# Redesigning a minibinder for a Chryseobacterium TonB domain

The target is a TonB C-terminal domain-containing protein from Chryseobacterium.

Target sequence: MMIKGLRLLMILMFSFVFSQEERIQAQIDKPQREISKDSIYTMTEQGAEFPGGLDKFRQEFSKNFDISVIKGKGLFSCELTFVILENGQIINVEAKGNDRSFNAEAIRALNSMKNKVWKPGKINGEPVKSRYKIPFKINFE

Starting binder sequence: EPPRARVRARVGSRRFSFSAPAGAVLFVRRGKGGRKLEFFFFDPDNNAFFINVVEAAPDDEVEVEVEVQ

All structures and binding effects described here come from computer prediction, not from laboratory measurement.

## 1. F42L, N47D and N52H

Binder F42 rests against target R58, while binder N47 and N52 only graze the target, near K133 and N139 respectively. Would F42L, N47D and N52H together count as affinity-maturing?

No, they sharply erode predicted affinity. No reliable binding pose emerges, so contacts cannot show which swap is responsible.

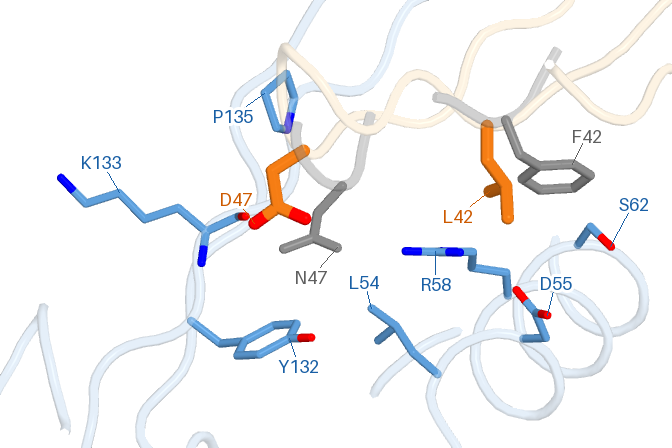
N47D and F42L on the earlier pose near target D55, R58 and K133, with old side chains gray, new ones orange and target residues blue. Only one of the repeated predictions is pictured each time, with dashes for its possible hydrogen bonds; the discussion ignores those that don't recur across predictions.

## 2. F18V, F50Y and V53E

Binder F18 brushes target E141, and binder F50 leans on target K137. Binder V53 touches target F140 and pairs backbones with N139 and E141. Can the F18V, F50Y, V53E variant out-bind the running best?

No, it is predicted to fall far short, with no convincing placement. A charge beside target F140 may be costly, but that swap is not isolated.

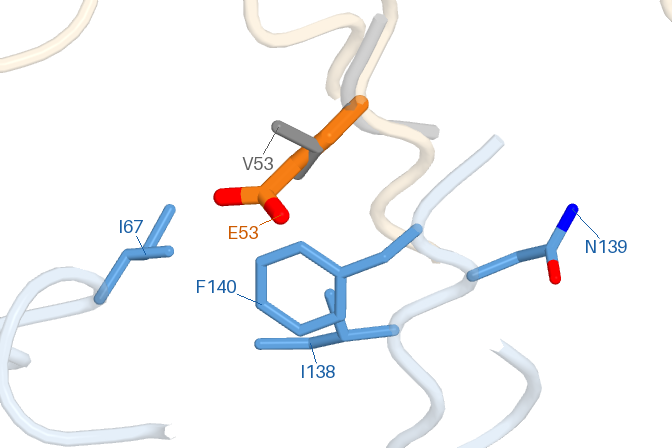
V53E on the earlier pose, beside target I67, I138 and F140.

## 3. F42L and F49L

Binder F42 and F49 both contact target R58, and the latter also reaches target F61, I134 and F136. Imagine shrinking both rings through F42L and F49L. How would affinity compare?

Modelled affinity is much lower, and the complex is uncertain. Trimming two neighboring rings may leave too little packing in this background.

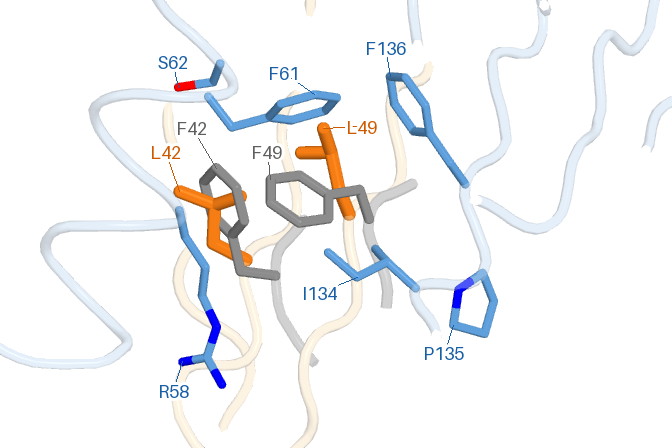
F49L and F42L on the earlier pose, near target R58, F61 and F136.

## 4. R29Y, P44E and N47D

Binder R29 lightly touches target S62, K63 and F65. In the binder, loop residue P44 has no lasting contact, and N47 skims the target near K133. Would R29Y, P44E and N47D mature affinity?

No, computed affinity drops steeply. Without a dependable pose, the cause remains open.

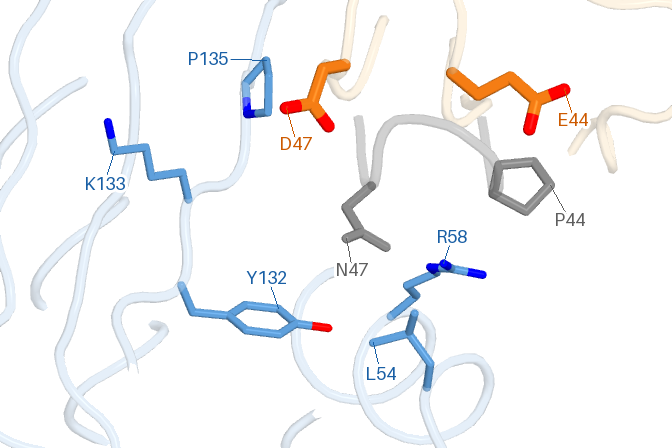
N47D and P44E on the earlier pose, near target L54, R58 and K133.

## 5. G31R

Binder G31 sits in a loop, making no steady contact. Can the G31R variant out-bind the running best?

No, it falls short in the prediction. The arginine hydrogen-bonds to the backbone of target S62, but binder F40 and I51 lose target I67, and binder E55 loses its salt bridge to target K73. Those losses may outweigh the gain.

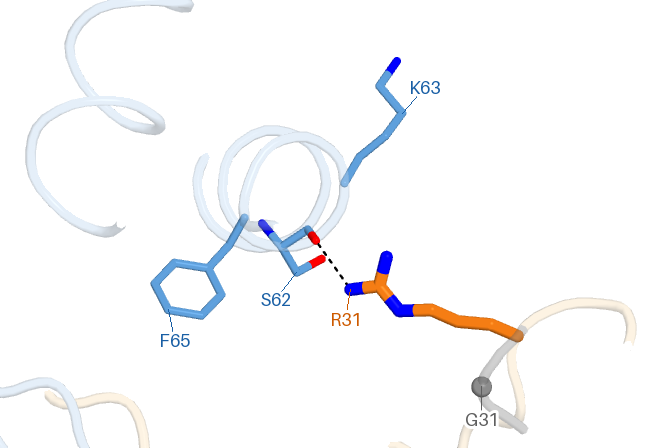
G31R near target S62, K63 and F65, with the old binder laid onto the new pose.

## 6. G31R, F40I and F49L

Binder G31 has no regular partner, binder F40 covers target S62 and I67, and binder F49 nestles among target R58, F61, I134 and F136. Imagine a version differing only by G31R, F40I and F49L. How would its affinity compare?

Predicted affinity is higher, and all three swaps enter the running best. Binder R31 hydrogen-bonds to the backbone of target S62, K63 and F65. Binder L49 gives up target I134, and binder I40 merely grazes target S62. Binder R29 and N47 gain hydrogen bonds to target S62 and K133, respectively.

G31R and F49L each appeared in a losing variant, so context matters. Perhaps the smaller side chains let the arginine settle against the target's backbone carbonyls.

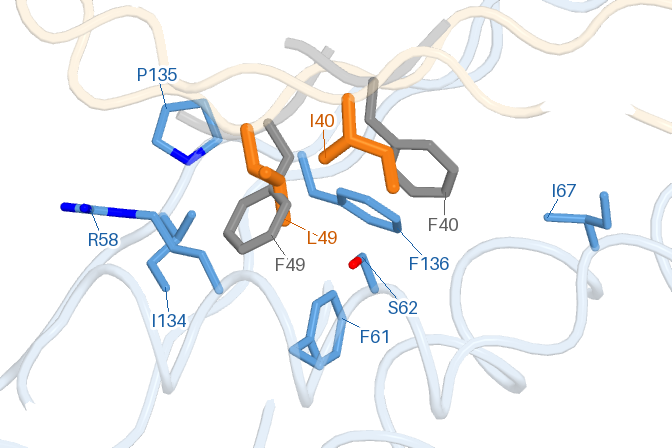
F49L and F40I among target F61, S62, I67 and F136.

## 7. L49F and I51V

On the binder's pairing strand, L49 contacts target R58, F61 and F136, while I51 contacts target F136 and I138. Would L49F with I51V be an affinity-maturing change?

No, it greatly erodes expected affinity. The pose shifts, the valine misses target F136, and binder R29 and N47 lose their new hydrogen bonds. The restored ring reaches target F57 and I134, apparently without compensating.

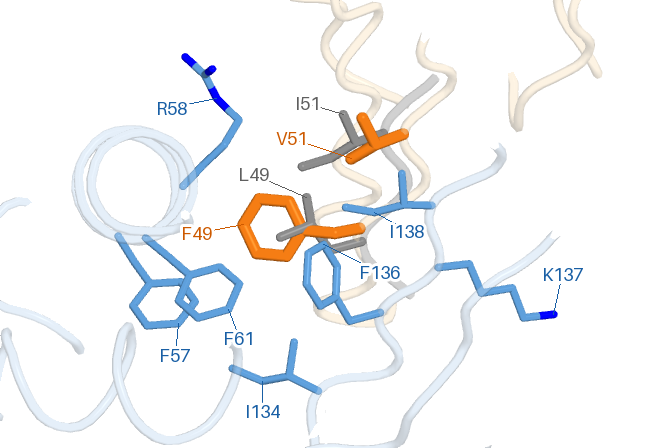
L49F and I51V near target F57, F61, F136 and I138.

## 8. F27M and I51V

Binder F27 lies against target Q59, and binder I51 against target F136 and I138. Can the F27M, I51V variant out-bind the running best?

No, the modelled binding falls far short. Methionine keeps target Q59, but again the pose moves and valine loses target F136. The repetition suggests that isoleucine's extra carbon matters, although I51V is never tested alone.

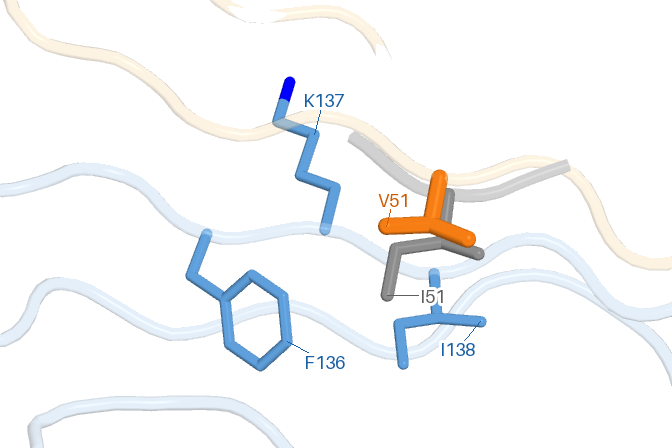
I51V beside target F136, K137 and I138, with the old binder laid onto the new pose.

## 9. R31Q, F42Q and V54D

Binder R31 bonds to the target backbone at S62, K63 and F65, while binder F42 and V54 touch target R58 and E141, respectively. Suppose R31Q, F42Q and V54D are made together. How would affinity compare?

It is predicted to be far lower, with no trustworthy pose. Glutamine's shorter reach, the lost ring and repulsion between aspartate and target E141 are all plausible causes.

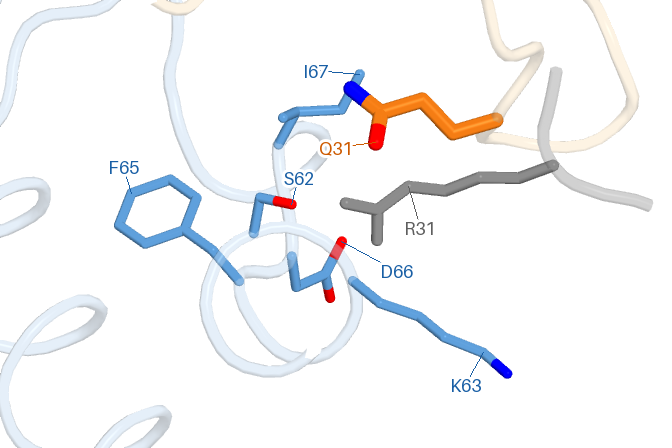
R31Q on the earlier pose, near target S62, K63 and F65.

## 10. I40N, A48Y and V53K

Binder I40 grazes target S62, binder A48 meets target P135, and binder V53 sits against target I67 and F140. Would I40N, A48Y and V53K mature affinity?

No, computed affinity falls heavily, and the binder has no clear placement. Both charges tried at binder position 53 accompany large losses, hinting at a nonpolar preference, though the companion swaps could be responsible.

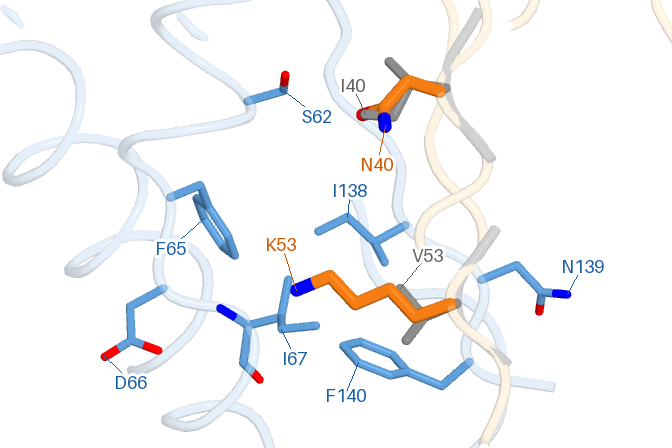
V53K and I40N on the earlier pose, near target S62, I67 and F140.

## 11. E38R, F42Y and L49F

Binder E38 rests on target I67, binder F42 on target R58, and binder L49 on target R58, F61 and F136. Can the E38R, F42Y, L49F variant out-bind the running best?

No, it trails badly in the prediction, yielding no reliable complex. Added bulk near target R58 or the charge reversal might be to blame.

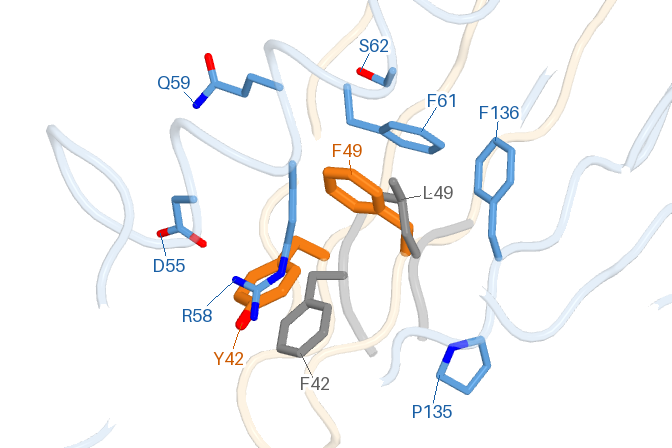
L49F and F42Y on the earlier pose, near target R58, F61 and F136.

## 12. F50L

Binder F50 lies along target K137. Imagine changing only this residue, through F50L. How would affinity compare?

Predicted affinity is roughly unchanged, and the running best keeps F50. Leucine maintains the contact, suggesting that the lysine's hydrocarbon stem needs no aromatic partner.

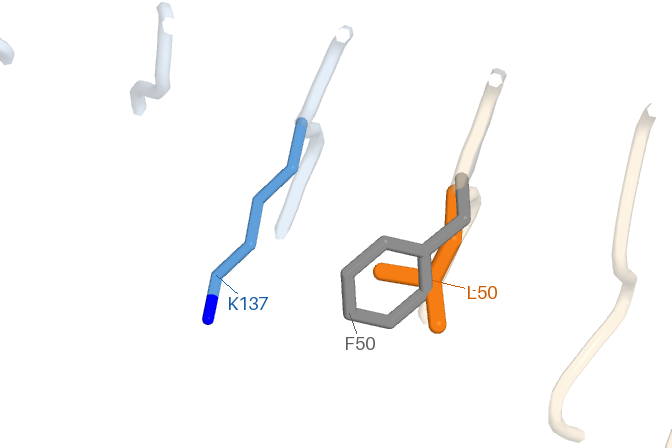
F50L beside target K137.

## 13. F18W

Binder F18, on the second strand, now has no persistent target contact. Would F18W be considered affinity-maturing?

Yes, it raises modelled affinity and joins the running best. Tryptophan presses against target E141 and hydrogen-bonds to it, probably because its larger ring offers both reach and an NH donor. Binder N47 also gains a hydrogen bond to target R58.

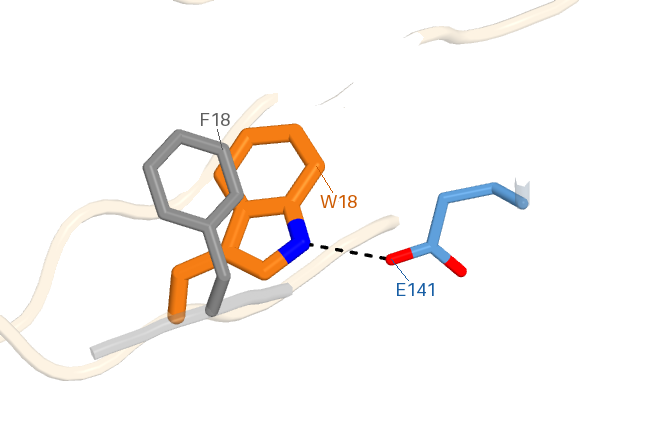
F18W beside target E141.

## 14. R31W and I51W

Binder R31 now bonds to the backbone of target S62 and F65, and binder I51 touches target F136 and I138. Can the R31W, I51W variant out-bind the running best?

No, it is expected to fall short. Binder W31 lies on target D66 and I67, and binder W51 adds target S62, F65 and I67. However, the pose shifts and hydrogen bonds from binder positions 29, 31 and 47 disappear. Extra packing seems a poor substitute for them.

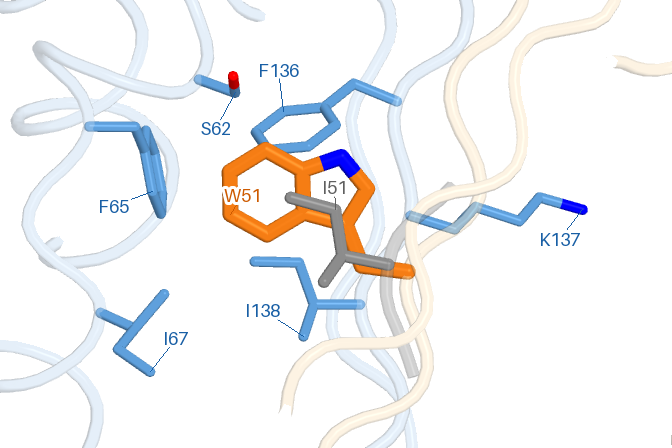
I51W near target F65, I67, F136 and I138, with the old binder laid onto the new pose.

## 15. N47S

Binder N47 hydrogen-bonds to target R58 and the backbone of target K133. Picture the running best with N47S alone. How would affinity compare?

Computed affinity is lower. Serine makes only glancing contacts and is probably too short to keep either bond.

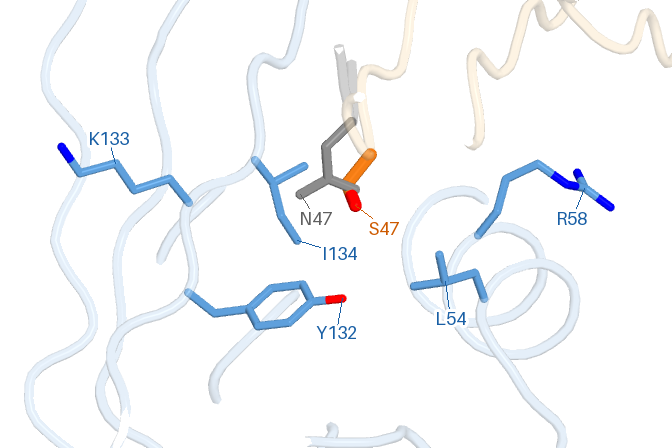
N47S near target L54, R58 and K133.

## 16. V28I and F42L

Binder V28, on the third strand, has no stable target contact, while binder F42 leans on target R58. Would V28I with F42L mature affinity?

Yes, predicted affinity improves, and both swaps are kept. Binder I28 still makes no steady contact, but binder L42 touches target D55 and R58. Target R58 now bonds to the backbone of binder D43, N47 and A48, replacing N47's earlier bonds.

Leucine may give that arginine room to settle. Still, V28I could contribute, and F42L featured in two poor variants with different partners and surroundings.

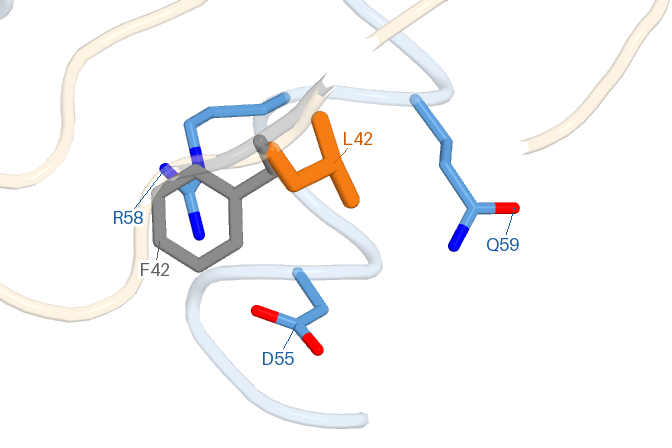
F42L beside target D55, R58 and Q59.

## 17. N47D

Binder N47 now holds target R58 through its backbone. Can the N47D variant out-bind the running best?

No, the prediction is a tie, so asparagine stays. Aspartate keeps the same backbone bond, which likely explains why the added charge matters little.

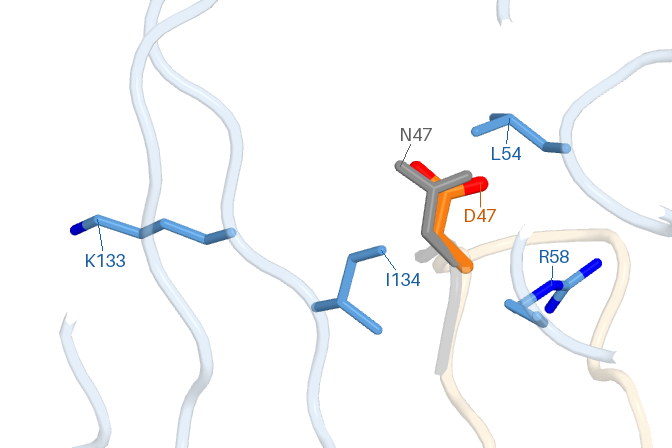
N47D near target L54, R58 and K133.

## What the predictions favor

The best design overall is variant 16, carrying F18W, V28I, G31R, F40I, F42L and F49L. It is predicted to bind far better than the start, with a confidently modelled interface.

Final sequence: EPPRARVRARVGSRRFSWSAPAGAVLFIRRRKGGRKLEFIFLDPDNNALFINVVEAAPDDEVEVEVEVQ

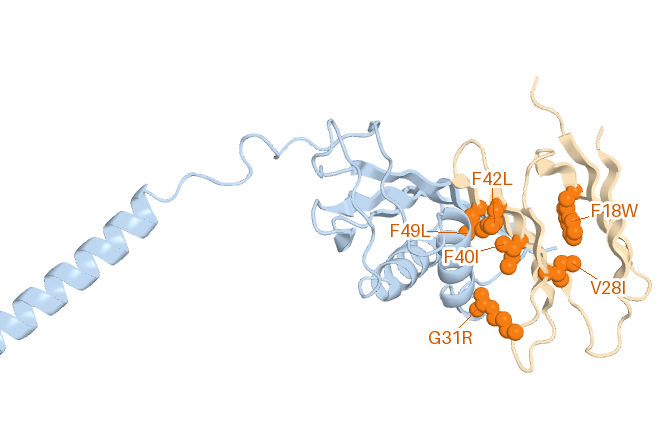
The final complex, with the target pale blue, the binder pale orange and side chains that differ from the start as orange spheres.

The predictions favor a binder strand whose residues 49, 51 and 53 pair backbones with target P135, K137, N139 and E141. These positions suit moderate nonpolar side chains: leucine against target F61 and F136, isoleucine against F136 and I138, and valine against F140. Binder position 50 accepts phenylalanine or leucine.

Around that strand, the models favor binder W18 bonding to target E141, and binder R29 and R31 bonding around target S62, with R31 succeeding alongside the smaller I40 and L49. Binder L42, introduced with I28, suits target D55 and R58. Binder position 47 takes asparagine or aspartate once its backbone holds target R58.

They argue against serine at binder position 47 while that side chain supplies hydrogen bonds. More tentatively, because the swaps come in groups, they discourage charges at 53, valine or tryptophan at 51, restoring phenylalanine at 49, and replacing R31 once it grips the target backbone.